Refining a minibinder against a taro protein

The starting design was an 89-residue helical minibinder, modelled with its third and fourth helices lying against a retrotransposon gag domain-containing protein from Colocasia esculenta.

Target: MQTQAHTQAALQAQLEAQAQVPVPQAQDHGRPSIMERFKRMSPPSFKGESDPLLAESWMREIEKIFRAIRCTEDDKVTLATYMLQERADVWWSSLLRTRFEDGAVKVGWDEFVRLFRAKFVPEHIQDKMEQESLS

Starting binder: TLLQRVDDLEQALLQLEETPSDEAERAREAGDRAAERRVRRYVRYAAREIRILLRWAREALEDGNEESALEPIQVAASRLDAVERSVNQ

Here is the predicted structure of the unmutated complex.
């Protein structure tokens, strides 16, 4: 909408044309990958030694970014786990070693969220947060 | 080159998936088919995730953005090494 195209026809097509012009510092205009769109939102990393409230804050910030970039379900776990570092990255690798049941081929976002909270957000904190959300 | 690095990692992933791991072989020899299936699914899932990272890195390189490819390549390499160590002890 902010391009040289000043008509409605140009707005729809020329937004894509502007996105096709490579600019050295604006790689998101080429729409090259969901990873680059995700990284542009400055997602936080998580190292696994944080305050439980920081772990929950990390999860909520990641979900907010997913909504902003309209992330599909198939990319959510990959993008979130890409931001795990140190002990959190080790936790995820170890959990995968034991998680797959016969017939299961991937971990979905809802399952990831449950597993993450079970590890990093003690149950009494989870209960408190759920009560506040229900209010 | 970064592109050659991506190609090498993709080849290593193919070998990881095509070659039974030491853990999978031990489970098979012990007759523990559930453990063998769990290890094979772990390797398939981990390889799929690493391949996604490499695909994103390749897309960045094809767009001329080497800076955007560096971290996905490093994470992919680190995870591949971790998978190999985990299943080939």
């Amino acid at each position: 909408m902010q391009t040289q195209a000043h008509t409605q026809a140009a707005l729809q097509a020329q937004l894509e044309a502007q996105a096709q012009v490579p600019v050295p510092q604006a790689q998101d205009h080429g729409r090259p990958s969901i990873m680059e769109r995700f990284k542009r939102m400055s997602p936080p990393s998580f190292k696994g030694e944080s305050d439980p409230l920081l772990a929950e804050s990390w999860m909520r910030e990641i979900e907010k970014i997913f909504r902003a970039i309209r992330c599909t379900e198939d990319d959510k776990v990959t993008l979130a786990t890409y931001m795990l570092q140190e002990r959190a990255d080790v936790w995820w690798s170890s959990l995968l070693r034991t998680r797959f049941e016969d017939g299961a081929v991937k971990v979905g976002w809802d399952e990831f969220v449950r597993l993450f909270r079970a590890k990093f957000v003690p149950e009494h904190i989870q209960d408190k947060m759920e009560q506040e959300s229900l209010s | 080159t970064l592109l050659q690095r991506v190609d090498d990692l993709e080849q290593a992933l193919l070998q990881l998936e095509e070659t039974p791991s030491d853990e999978a072989e031990r489970a098979r020899e012990a007759g523990d088919r559930a453990a063998e299936r769990r290890v094979r699914r772990y390797v398939r899932y981990a390889a799929r995730e690493i391949r996604i990272l490499l695909r994103w890195a390749r897309e960045a390189l094809e767009d001329g953005n080497e800076e955007s490819a560096l971290e996905p390549i490093q994470v992919a390499a680190s995870r591949l090494d971790a998978v190999e160590r985990s299943v080939n002890q």

The binder's third helix ran from target Phe100 past Thr78 to Ile34, while its fourth covered target Tyr82 and reached Asp89. Every structure and binding outcome here was computed, not measured. Each trial made replacements in the best binder so far, called the reference.

Trial 1 introduced p.Arg41Val and p.Tyr42Val, at residues resting on target Phe100 and on Leu96 and Arg97, respectively. Predicted binding trailed the reference's by far. No reliable pose emerged, perhaps because valine was too short to cover that patch.

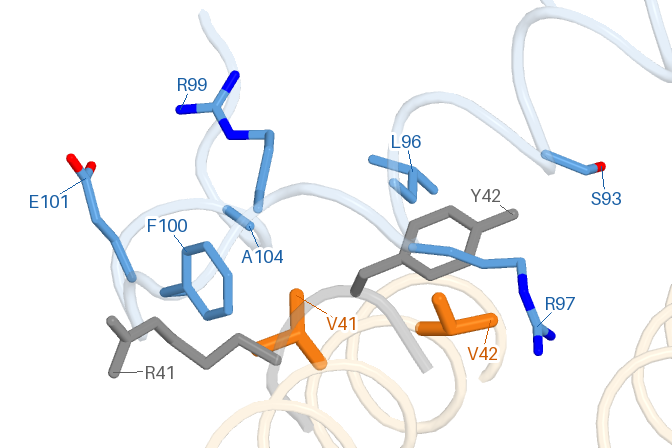
The p.Arg41Val and p.Tyr42Val replacements near target Leu96, Arg97 and Phe100, with old side chains gray, new ones orange and target residues blue. In every panel, a dashed line is a polar contact in that particular model; the text counts only contacts that most of the models share.

Trial 2 evaluated p.Arg48Lys and p.Glu59Gln, where the old residues grazed target Lys106 and Ser33. The result was a tighter predicted binder and became the reference. Neither new residue made steady contact. Binder Arg41 gained packing on target Val105, and binder Glu71 lost its salt bridge to target Lys39, leaving no clear explanation.

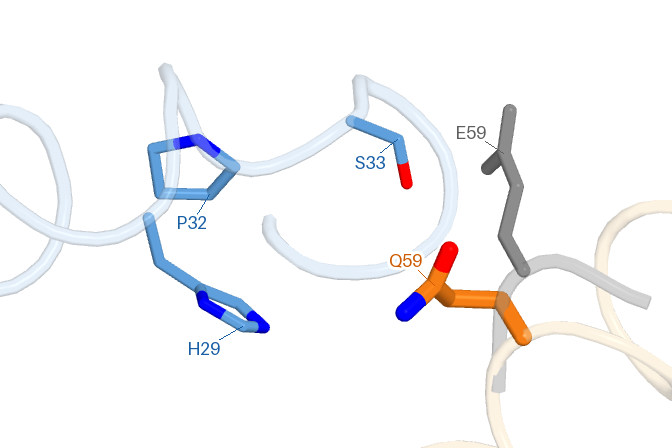
The p.Glu59Gln replacement near target His29 and Ser33.

Trial 3 combined p.Glu49Ile, p.Ile52Arg and p.Ala82Asp. Glu49 had hydrogen-bonded to target Thr78, Ile52 had packed against it, and Ala82 had brushed target Ser93. With these introduced, predicted binding improved greatly, and all were carried forward. Ile49 packed on Thr78, while Arg52 formed a salt bridge with target Asp75 and hydrogen bonds to Thr78 and the Asp74 backbone. Asp82 hydrogen-bonded to Ser93, despite the like charge of target Asp89 nearby. Arginine's reach and charge plausibly helped, though no replacement was isolated.

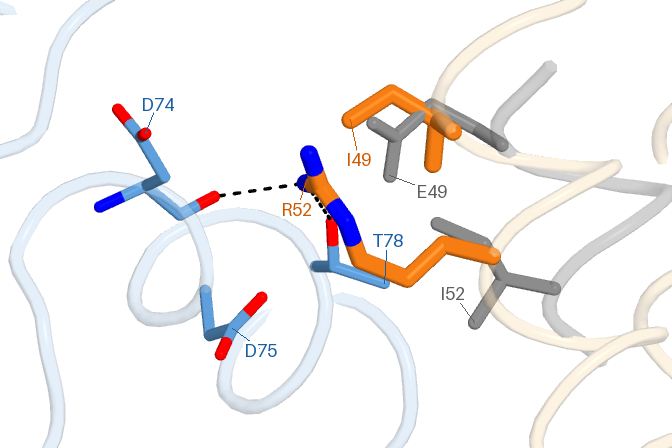
The p.Ile52Arg and p.Glu49Ile replacements beside target Asp74, Asp75 and Thr78.

Trial 4 paired p.Tyr42Gln with p.Glu71Phe. Tyr42 lay on target Leu96, Arg97 and Phe100, and Glu71 packed against and hydrogen-bonded to target Tyr82. Modelled binding fell far behind the reference's. There was no dependable pose; losing the ring or the hydrogen bond could have been responsible.

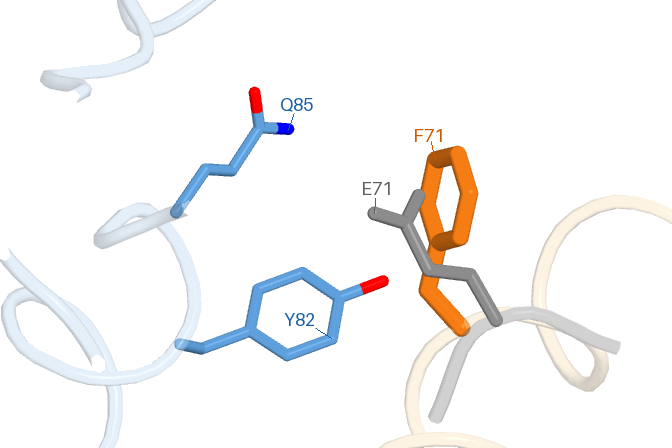
The p.Glu71Phe replacement near target Tyr82, laid onto the reference pose.

Trial 5 tested p.Glu23Gln, p.Glu62Leu and p.Arg79Phe. Glu23 formed a salt bridge with target Arg97, Glu62 skimmed target His29, and Arg79 engaged target Asp89 and the Thr81 backbone. This made a much looser predicted binder. In a different pose, Phe79 packed on target Leu96, while Gln23 and Leu62 had no steady partners. The lost salt bridges probably contributed.

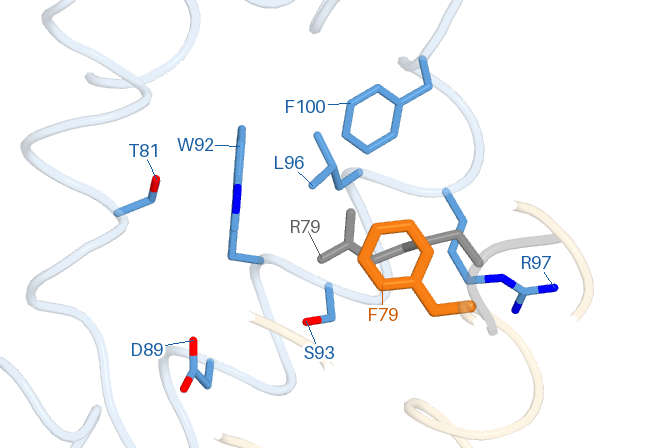
The p.Arg79Phe replacement near target Thr81, Asp89 and Leu96.

Trial 6 brought together p.Tyr45Phe, p.Glu71Ser and p.Arg79Gly. Tyr45 packed on target Leu96, Phe100, Lys106 and Val107 and hydrogen-bonded to the Val107 backbone; Glu71 held target Tyr82, and Arg79 target Thr81 and Asp89. Computed binding weakened sharply. No pose was convincing, possibly because each replacement removed a hydrogen-bonding group in use.

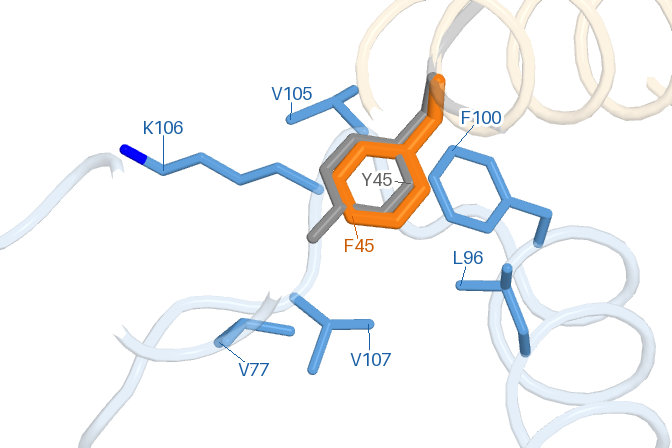
The p.Tyr45Phe replacement near target Phe100 and Val107, laid onto the reference pose.

Trial 7 comprised p.Arg38Lys, p.Arg52Gln and p.Arg79Thr. These arginines had touched target Glu101 and Gly103, Asp74, Asp75 and Thr78, and Thr81 and Asp89, respectively. Predicted binding lagged far behind the reference's. Lys38 packed on target Thr98, Gln52 kept hydrogen bonds without the salt bridge, and Thr79 lost steady contact. Leaving Asp75 and Asp89 without their positive partners may have been costly.

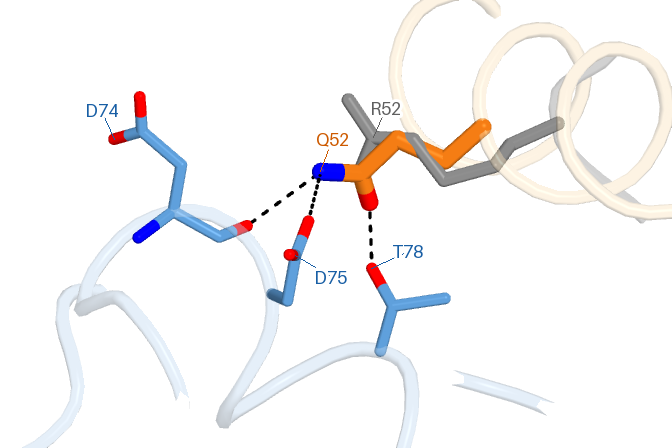
The p.Arg52Gln replacement beside target Asp74, Asp75 and Thr78.

Trial 8 examined p.Trp56Leu and p.Ser68Arg. Trp56 covered target Ile34, Met35, Asp75, Thr78 and Leu79, while Ser68 made a backbone hydrogen bond to target Lys39. The variant was a far looser binder in the model. Leu56 retained only Met35, and Arg68 formed a salt bridge with target Glu36. Leucine may have filled this largely hydrophobic site poorly.

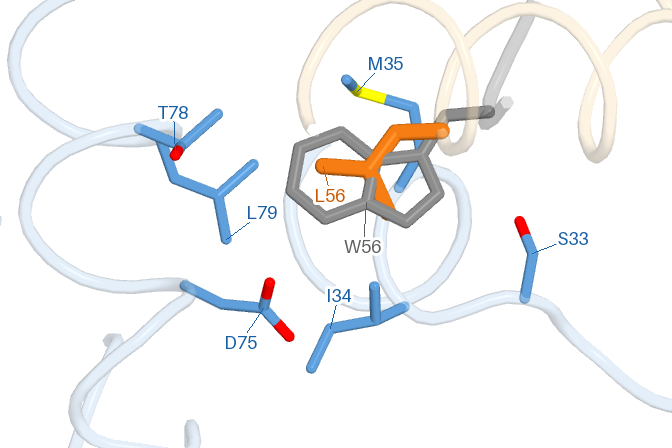
The p.Trp56Leu replacement near target Ile34, Met35 and Leu79.

Trial 9 joined p.Arg52Leu, p.Gln59Glu and p.Glu71Lys. Arg52 engaged target Asp74, Asp75 and Thr78, Gln59 now touched target Ser33 and the Arg31 backbone, and Glu71 held target Tyr82. Predicted binding weakened. Leu52 and Lys71 still packed on Thr78 and Tyr82, and Glu59 grazed Ser33, but the polar bonds were gone, a likely cause.

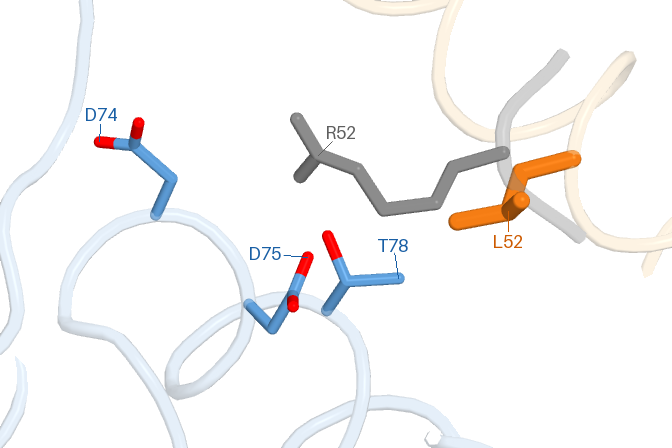
The p.Arg52Leu replacement beside target Asp75 and Thr78.

Trial 10 made p.Arg38His and p.Ala60Glu. Arg38 packed on target Glu101 and Gly103 and hydrogen-bonded to the Glu101 backbone; Ala60 had no steady contact. Computed binding fell well short of the reference's, a large loss. No trustworthy pose remained. Histidine perhaps lacked arginine's reach, though the added charge could also have interfered.

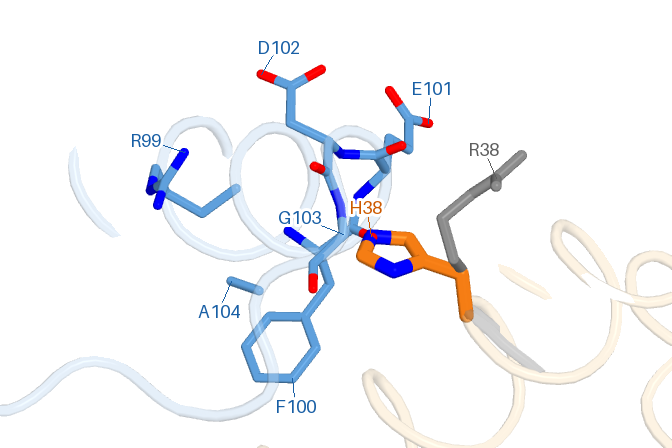
The p.Arg38His replacement near target Glu101 and Gly103, laid onto the reference pose.

Trial 11 assessed p.Arg52Trp, at the partner of target Asp74, Asp75 and Thr78, and p.Glu62Phe, at a residue grazing target His29. The product was a looser predicted binder. The pose shifted, with Trp52 spreading over target Ile34, Met35, Asp75, Thr78 and Leu79, and Phe62 still only brushing His29. Broader packing apparently did not make up for the lost polar bonds.

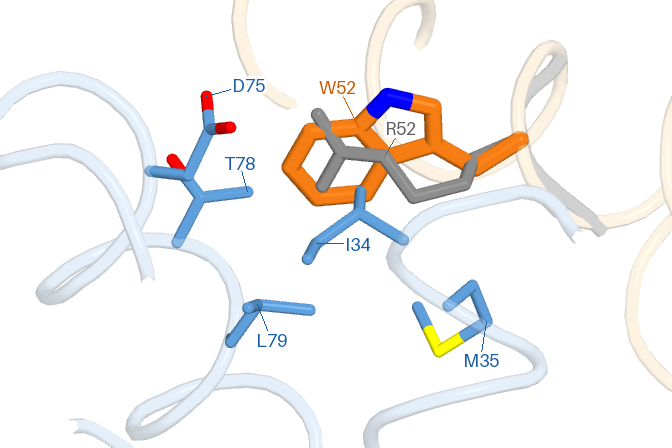
The p.Arg52Trp replacement near target Ile34, Asp75 and Thr78, with the old binder laid onto the new pose.

Trial 12 introduced p.Tyr45Val and p.Pro72Trp. Tyr45 sat among target Leu96, Phe100, Lys106 and Val107, and Pro72 rested on target Tyr82. Modelled binding dropped steeply. The pose was uncertain; valine may have left a gap, or tryptophan crowded Tyr82.

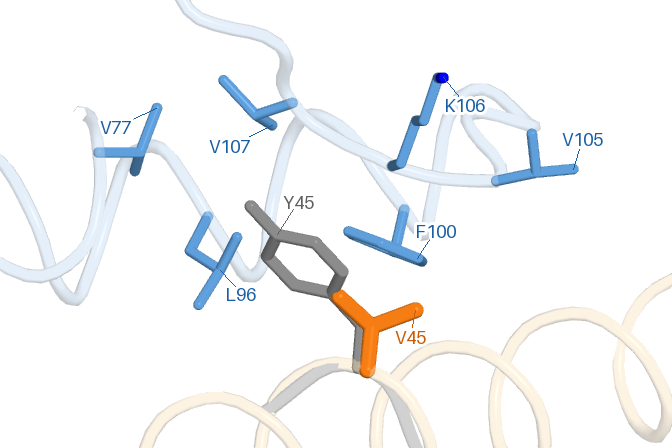
The p.Tyr45Val replacement near target Leu96 and Phe100, laid onto the reference pose.

Trial 13 coupled p.Tyr45Asn, at that same site, with p.Ile49Gln, at a residue packed on target Thr78. Predicted binding trailed the reference's by a wide margin. No reliable pose was found, and the amides probably substituted poorly for nonpolar packing surfaces.

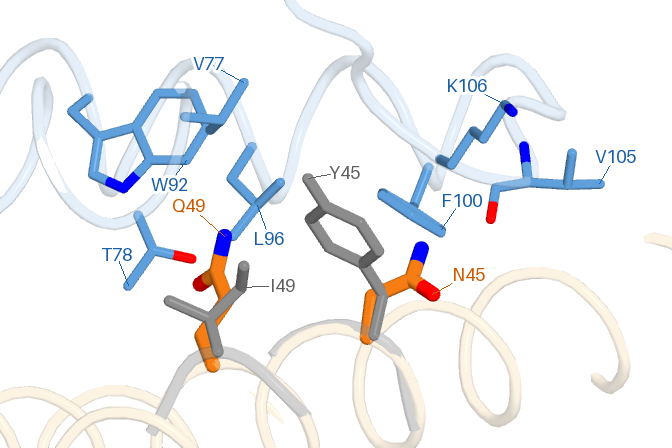
The p.Tyr45Asn and p.Ile49Gln replacements near target Thr78 and Phe100, laid onto the reference pose.

Trial 14 evaluated p.Arg41Glu and p.Tyr45Ile. Both old residues touched target Phe100, with Arg41 also on Val105 and Tyr45 on Leu96, Lys106 and Val107. This gave a much looser computed binder. Glu41 merely skimmed target Ala104, and Ile45 Phe100, suggesting that the patch needed longer or broader side chains.

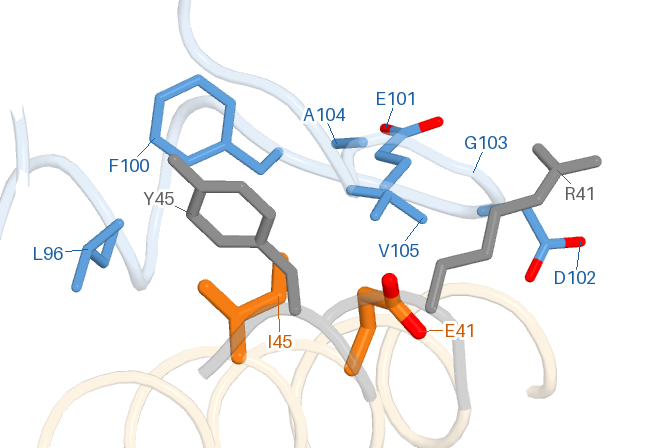
The p.Tyr45Ile and p.Arg41Glu replacements near target Phe100, Ala104 and Val105.

Trial 15 combined p.Ile49Leu and p.Trp56Phe. Both old residues packed on target Thr78, and Trp56 also on Ile34, Met35, Asp75 and Leu79. Predicted binding improved, and this became the reference. Leu49 lightly touched target Val77, Thr78 and Trp92, while Phe56 kept Ile34 and Met35. Binder Arg52 lost its hydrogen bonds to target Asp74 and Thr78 but retained its salt bridge. These thinner contacts did not explain the gain.

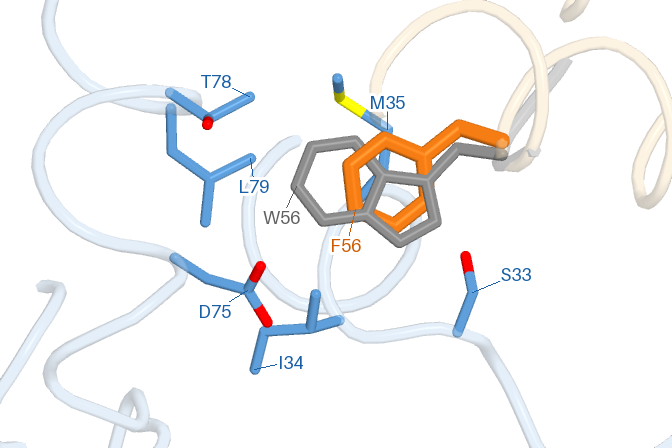
The p.Trp56Phe replacement near target Ile34 and Met35.

Trial 16 paired p.Arg41Met with p.Glu71Leu, at residues touching target Phe100 and Val105, and target Tyr82, respectively. Modelled binding fell far below the reference's. No dependable pose emerged, perhaps because leucine could not hydrogen-bond to Tyr82 or methionine was a poor stand-in for arginine.

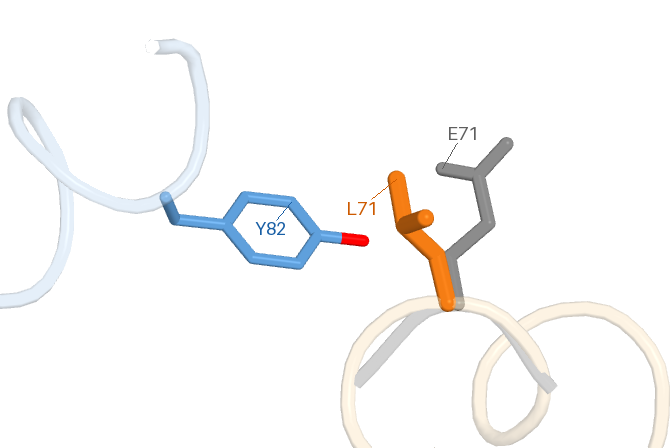
The p.Glu71Leu replacement near target Tyr82, laid onto the reference pose.

The best design was that of trial 15, carrying p.Arg48Lys, p.Glu49Leu, p.Ile52Arg, p.Trp56Phe, p.Glu59Gln and p.Ala82Asp. Its predicted binding far surpassed the start's, with a confidently modelled interface.

Final binder: TLLQRVDDLEQALLQLEETPSDEAERAREAGDRAAERRVRRYVRYAAKLIRRLLRFARQALEDGNEESALEPIQVAASRLDDVERSVNQ

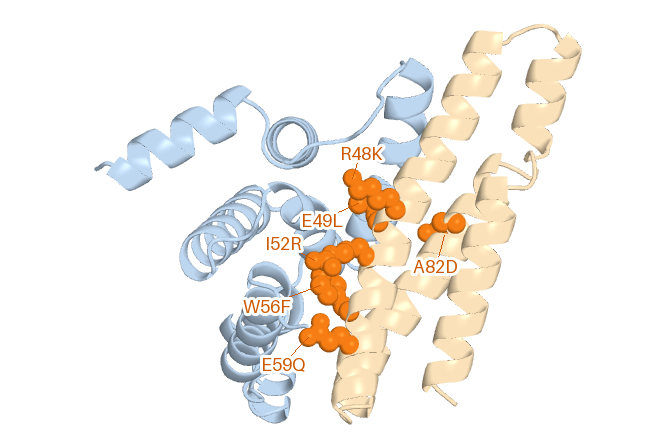
The final complex, with the target pale blue, the binder pale orange and side chains differing from the start as orange spheres.

Because replacements always came in groups, individual preferences remain inferences. The predictions favored binder tyrosines at 42 and 45 and arginines at 38 and 41 against the target's Leu96 to Val107 stretch. They favored an aromatic ring at 56 over target Ile34 and Met35, an aliphatic residue at 49 near target Thr78, and Glu71 and Pro72 against target Tyr82. Charges were best paired, with binder Arg52, Arg79 and Glu23 facing target Asp75, Asp89 and Arg97. The predictions argued against shrinking the tyrosines, neutralizing those charges, or trading polar bonds for hydrophobic bulk.